# A nanobody against methylated-DNA--[protein]-cysteine S-methyltransferase

Our target was methylated-DNA--[protein]-cysteine S-methyltransferase from Pseudomonadota.

Target sequence: MTARRSAHRIEENPAIQAIWDVVAQIPAGTVSTYGDVARAAGLPGRARQAGYALKHTPDGLHLPWHRVVGAGGKIVFPPGSSAFREQARRLRAEGVKVENGRVPRSALRLERLRGD

Starting nanobody, numbered sequentially rather than by an antibody scheme: EVQLLESGGGLVQAGDSLRLSCAASGRTSSIKATGWFRQAPGKEREFVAAIFFLFGNTYYADSVKGRFTISRDNAKNTVYLQMNSLKPEDTAIYYCAAGRSLNIRKPREESKYKYWGQGTQVTVSS

Every complex here was modeled, so the structures and binding outcomes are predictions, not measurements.

## Position 54 and the CDR3 loop

We began with L54M, in the binder's CDR2, where leucine lay against the target's V22, A40 and L110. This binder was predicted to bind more weakly than the starting design, which remained our reference. It had no reliable pose. Methionine is also hydrophobic, but its longer, more flexible chain may have fitted this spot less well.

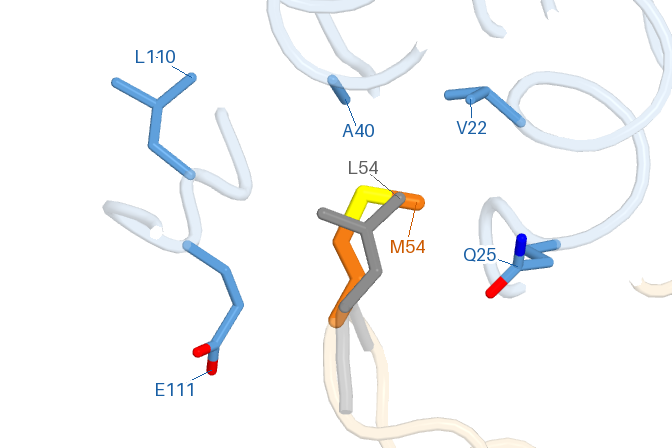
The binder's L54M swap near target V22, A40 and L110, with the old side chain gray, the new one orange and target residues blue. Only one of the repeated predictions is pictured each time, with dashes for its possible hydrogen bonds; the description keeps to bonds found in a majority of the models.

Next came R100K, E110L and K114D, at CDR3 positions with no lasting hold on the target. Predicted affinity showed no real departure from the reference, so the swaps were dropped. The new residues made no steady contact either, which probably explains the indifference, although binder L102 lost its backbone hydrogen bond to target Q25.

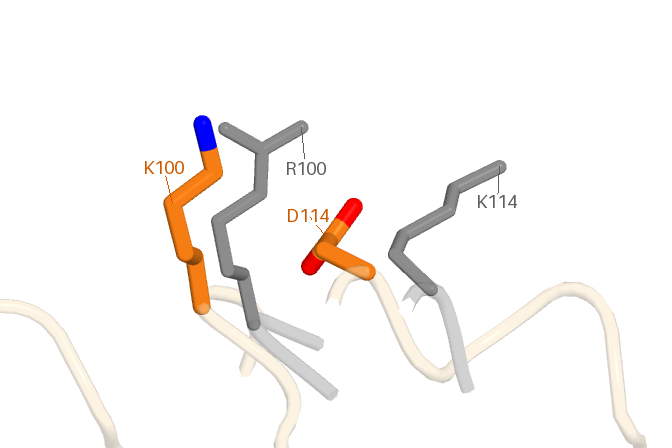
The binder's R100K and K114D swaps, with no target residue close enough to draw.

## The CDR2 patch

The next variant combined L54V, F55Y and L102N. We have met both leucines; F55 rested on the target's Q25, I26, P27, R109 and L110. This variant was predicted to bind more tightly, and it became the reference.

The pose shifted. Binder Y55 lay against target V22, Q25, I26, P27 and R109, hydrogen bonded to S32 and made a backbone hydrogen bond with R109. V54 touched target A40, N102 only grazed A18 and D21, and binder N57 gained a hydrogen bond to the backbone of target Q25. Tyrosine adds a hydroxyl to the same ring, an attractive explanation, but this variant alone could not apportion the credit.

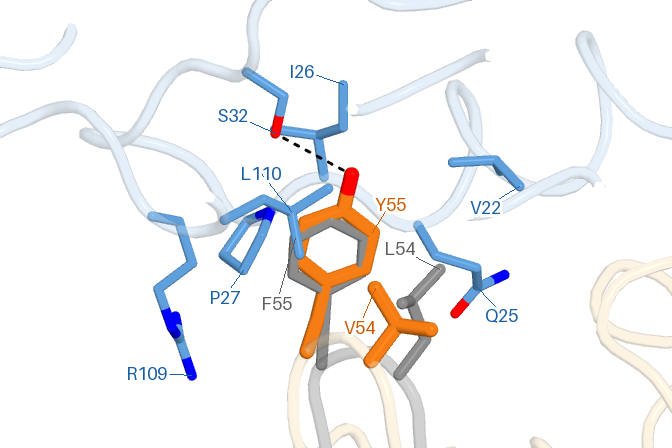
The binder's F55Y and L54V swaps among target V22, Q25, I26, P27, S32, R109 and L110.

Then came V54A, Y55W and S101N, replacing the valine on target A40, the tyrosine with its hydrogen bonds, and a serine that brushed target D21. With these swaps included, the binder was expected to fall far short of the reference. No dependable pose emerged. Tryptophan is bulkier and lacks the hydroxyl, while alanine offers less packing surface, but any of the swaps could have contributed.

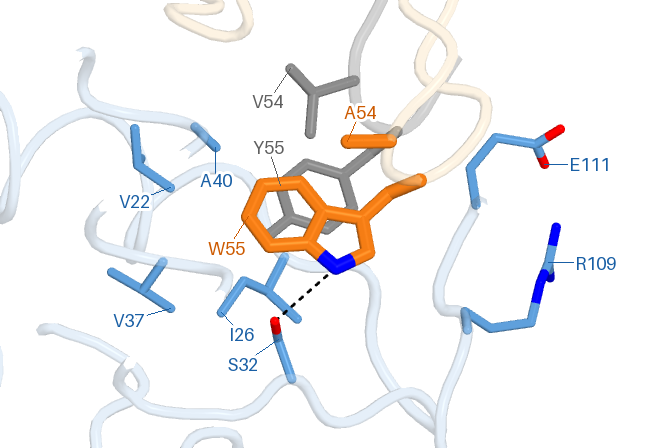
The binder's Y55W and V54A swaps near target V22, I26, S32, A40 and R109.

Y55F on its own removed just the hydroxyl from the ring that lay on target I26 and P27 and bonded to S32. This binder was computed to bind far more weakly than the reference, and the model could not place it with confidence. Phenylalanine had been workable in the starting design, so the shifted arrangement apparently depended on the hydroxyl, plausibly through its bond to S32.

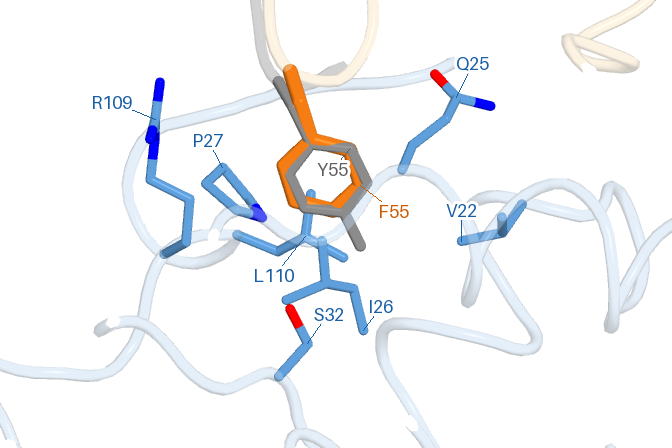
The binder's Y55F swap beside target Q25, I26, P27, S32 and R109.

N57T replaced the binder asparagine that hydrogen bonded to the backbone of target Q25. Predicted affinity declined from the reference, and the pose became uncertain. Threonine can form hydrogen bonds too, but its shorter, branched side chain may not have reached that backbone.

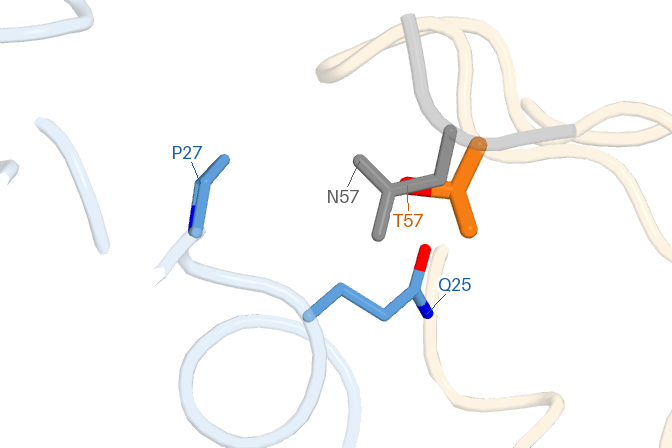
The binder's N57T swap beside target Q25 and P27.

## CDR3 position 107 and the CDR2 side chains

P107L changed a CDR3 proline that had no steady contact with the target. The variant was predicted to bind more tightly and became the new reference, carrying L54V, F55Y and L102N with it. Leucine made no steady contact either. Elsewhere, binder N102 gained a backbone hydrogen bond to target Q25, while V54 left target A40 and now touched L110. Proline restricts the backbone, so removing it may have let the loop settle differently.

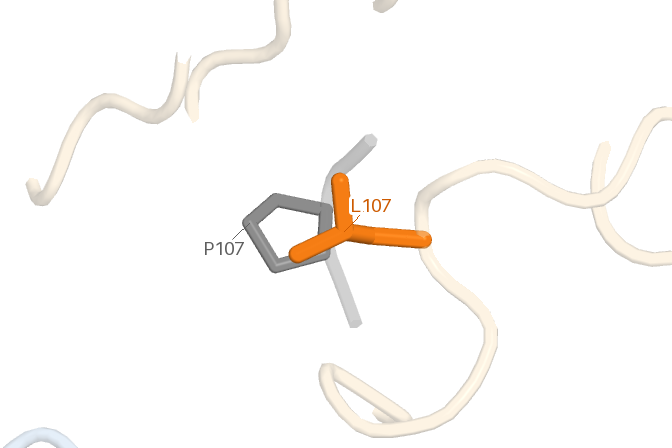
The binder's P107L swap, with no target residue near enough to be shown.

Y55I replaced the tyrosine, which in this reference touched target L110 as well as its earlier partners. With isoleucine there, the binder was expected to underperform the reference by a wide margin. There was no trustworthy pose. Isoleucine has neither a flat ring nor a hydroxyl, which suggested that hydrophobicity alone was not enough.

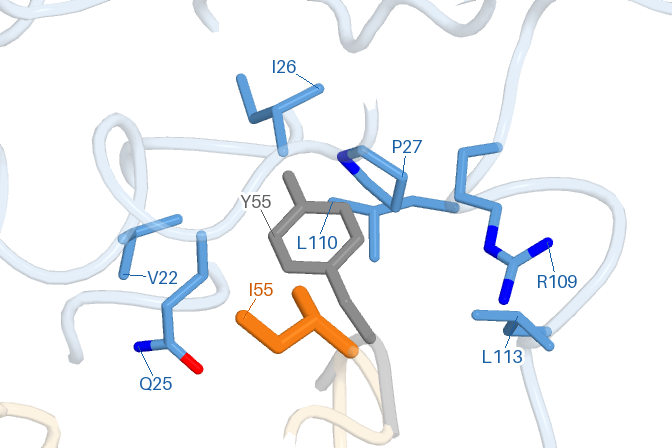
The binder's Y55I swap, laid onto the reference pose, near target V22, Q25, I26, P27, R109 and L110.

We then evaluated F53L, V54L and Y55F together. Binder F53 had no steady contact, V54 touched target L110, and Y55 held its patch around S32. This binder was predicted to bind more weakly than the reference.

L53 still made no steady contact, and L54 lay on target V22 and A40. F55 kept only Q25, I26 and P27, without the hydrogen bonds, and binder N102 lost its packing on target V22. Notice that this decline was milder than for Y55F alone. The restored leucine may have suited phenylalanine, as in the starting design, though other residues differed too.

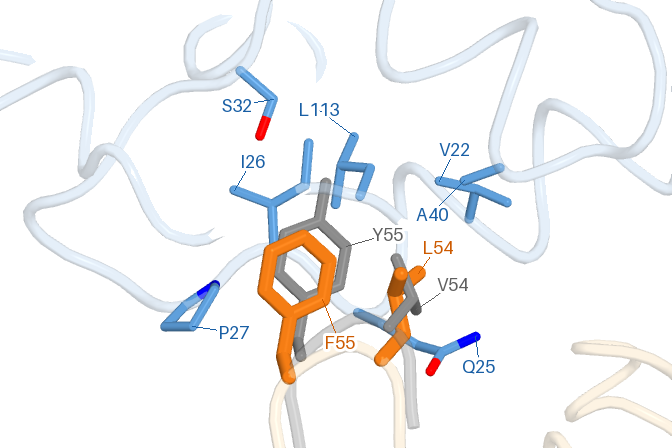
The binder's Y55F and V54L swaps near target V22, Q25, I26, P27, S32 and A40.

V54M changed only the valine against target L110. Modeled affinity dropped below that of the reference. Methionine reached target V22, Q25 and A40, but binder Y55 lost its bond to S32 and its packing on R109, and N57 lost its bond to the Q25 backbone. The longer side chain seemed to gain contacts at its neighbors' expense. Methionine had now fared worse than both leucine and valine here.

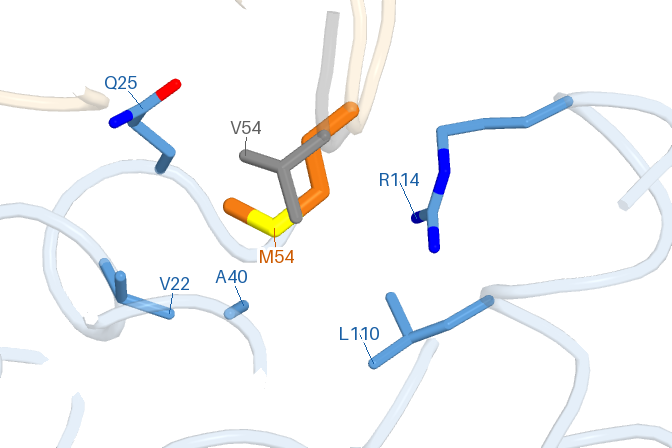
The binder's V54M swap near target V22, Q25, A40 and L110.

Y55G removed the whole side chain that spanned target V22, the Q25 to P27 stretch, S32, R109 and L110. This variant was predicted to bind far less tightly than the reference, and it found no convincing pose. Glycine presumably left that surface uncovered and may also have loosened the loop.

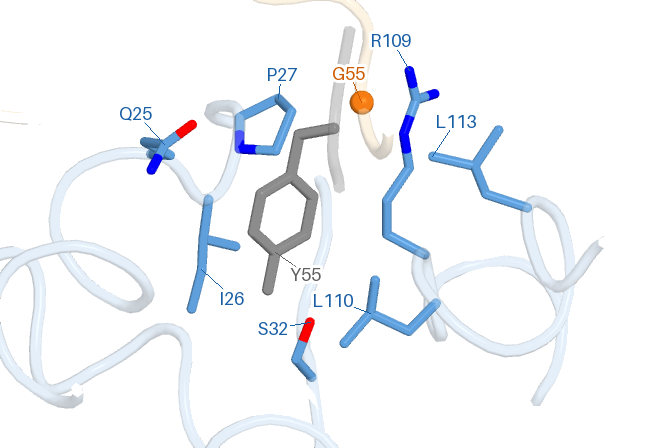
The binder's Y55G swap, laid onto the reference pose, near target Q25, I26, P27, S32, R109 and L110.

The next variant carried N57T, Y59D and R105N. Binder N57 bonded to the backbone of target Q25, Y59 just brushed that residue, and R105 formed a salt bridge with target D21. With these swaps, the binder was expected to trail the reference badly, and its placement was unresolved. N57T had already hurt in an earlier background, and asparagine cannot form a salt bridge, but the effects could not be separated.

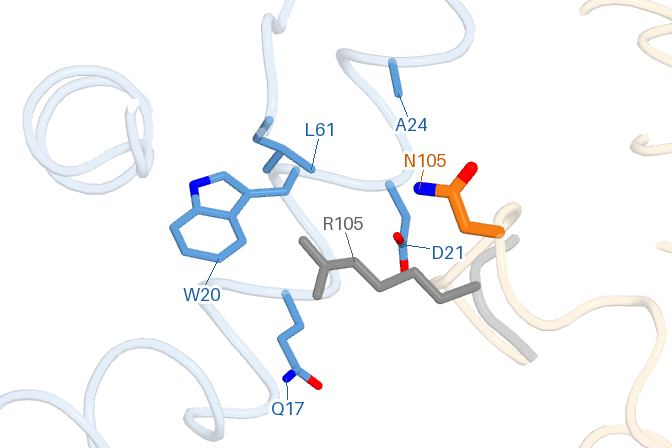
The binder's R105N swap, laid onto the reference pose, near target Q17, W20, D21 and A24.

F52L, Y55F and N57K all altered binder residues that met target Q25: F52 by packing, Y55 as part of its broad patch, and N57 through a hydrogen bond. This binder was computed to bind far more weakly than the reference, with no reliable pose. Losing the hydroxyl might have been enough, so we learned little about leucine or lysine individually.

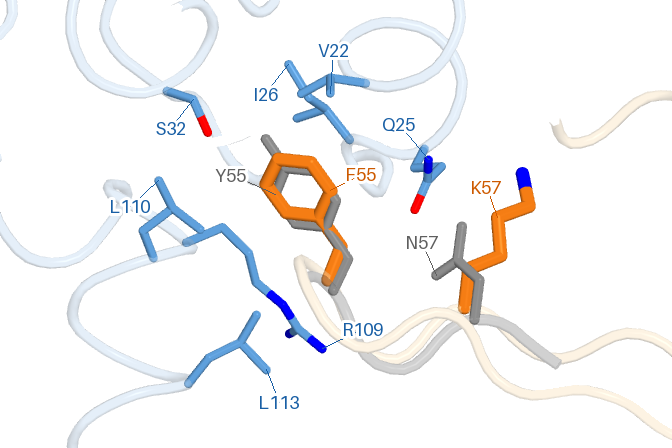
The binder's Y55F and N57K swaps near target V22, Q25, I26, S32 and R109.

## CDR3 beside the target's D21

I104L changed a binder isoleucine that lay against target D21 and Q25. Predicted affinity stayed level with the reference, and the swap was not kept. Leucine touched only Q25, and binder N57 picked up packing on that same residue. Rearranging a hydrophobic side chain of the same size apparently mattered little.

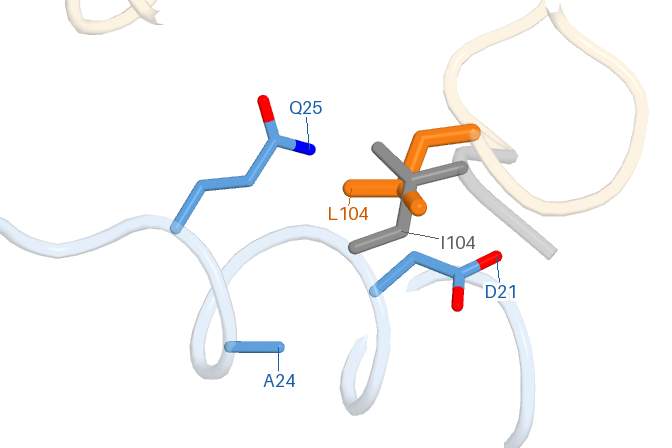
The binder's I104L swap beside target D21, A24 and Q25.

R105I replaced the binder arginine that paired with target D21. The variant was predicted to bind far less tightly than the reference, and no pose was dependable. Because this swap came alone, it pointed to the arginine itself, most likely its salt bridge: isoleucine offers a carboxylate neither charge nor hydrogen bonds.

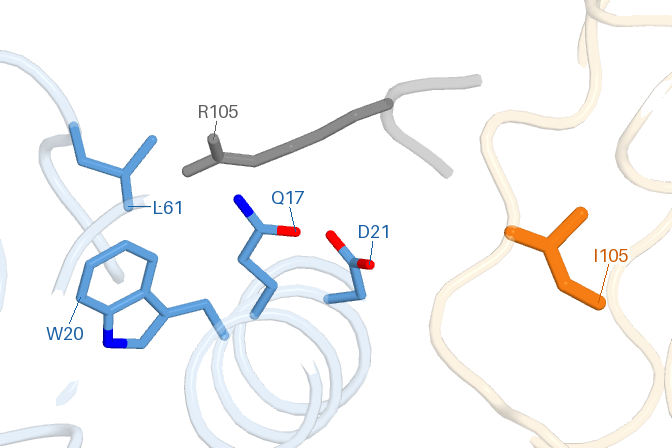
The binder's R105I swap, laid onto the reference pose, near target Q17, W20 and D21.

I104T put threonine in place of the isoleucine on target D21 and Q25. With this swap included, the binder was expected to outbind the reference by a large margin, and it became the new reference. Threonine touched only Q25, just as leucine had, so its contacts did not explain the gain. A smaller, polar side chain may simply have suited these polar surroundings better.

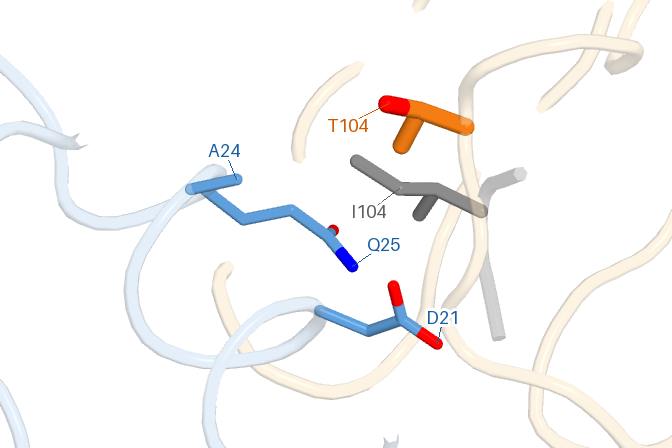
The binder's I104T swap beside target D21, A24 and Q25.

## What this target wants

That variant was the best overall, carrying L54V, F55Y, L102N, I104T and P107L. It had a confidently modeled interface and was predicted to bind far better than the starting design.

Final sequence: EVQLLESGGGLVQAGDSLRLSCAASGRTSSIKATGWFRQAPGKEREFVAAIFFVYGNTYYADSVKGRFTISRDNAKNTVYLQMNSLKPEDTAIYYCAAGRSNNTRKLREESKYKYWGQGTQVTVSS

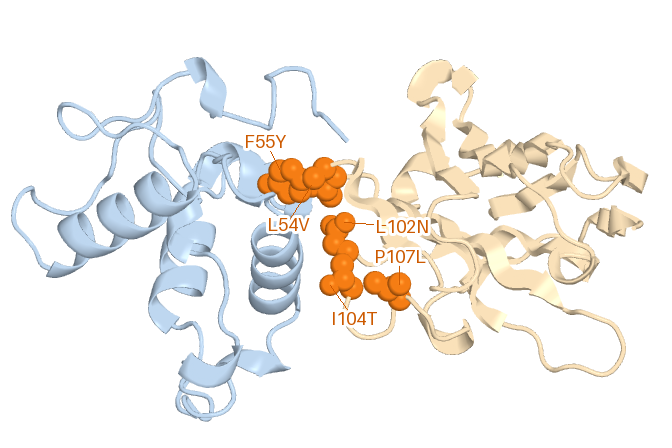
The whole final complex, with the target pale blue, the binder pale orange and side chains that differ from the start as orange spheres.

Above all, the predictions favored tyrosine at binder position 55, with its ring on the patch around target I26 and P27 and a hydrogen bond to S32. Around target Q25, they favored N57 bonding to its backbone, with F52 packing and N102 adding a backbone hydrogen bond, though the residue choices at 52 and 102 were never tested alone. Near target D21, where binder N102 and N103 packed, they favored keeping arginine at 105, although its salt bridge was not among the final model's steady contacts. They also preferred small, polar threonine at 104 and, away from the contacts, leucine over proline at 107.

The predictions argued against phenylalanine, isoleucine or glycine in place of that tyrosine, threonine at 57, isoleucine at 105, and methionine at 54, where compact valine left its neighbors' hydrogen bonds intact.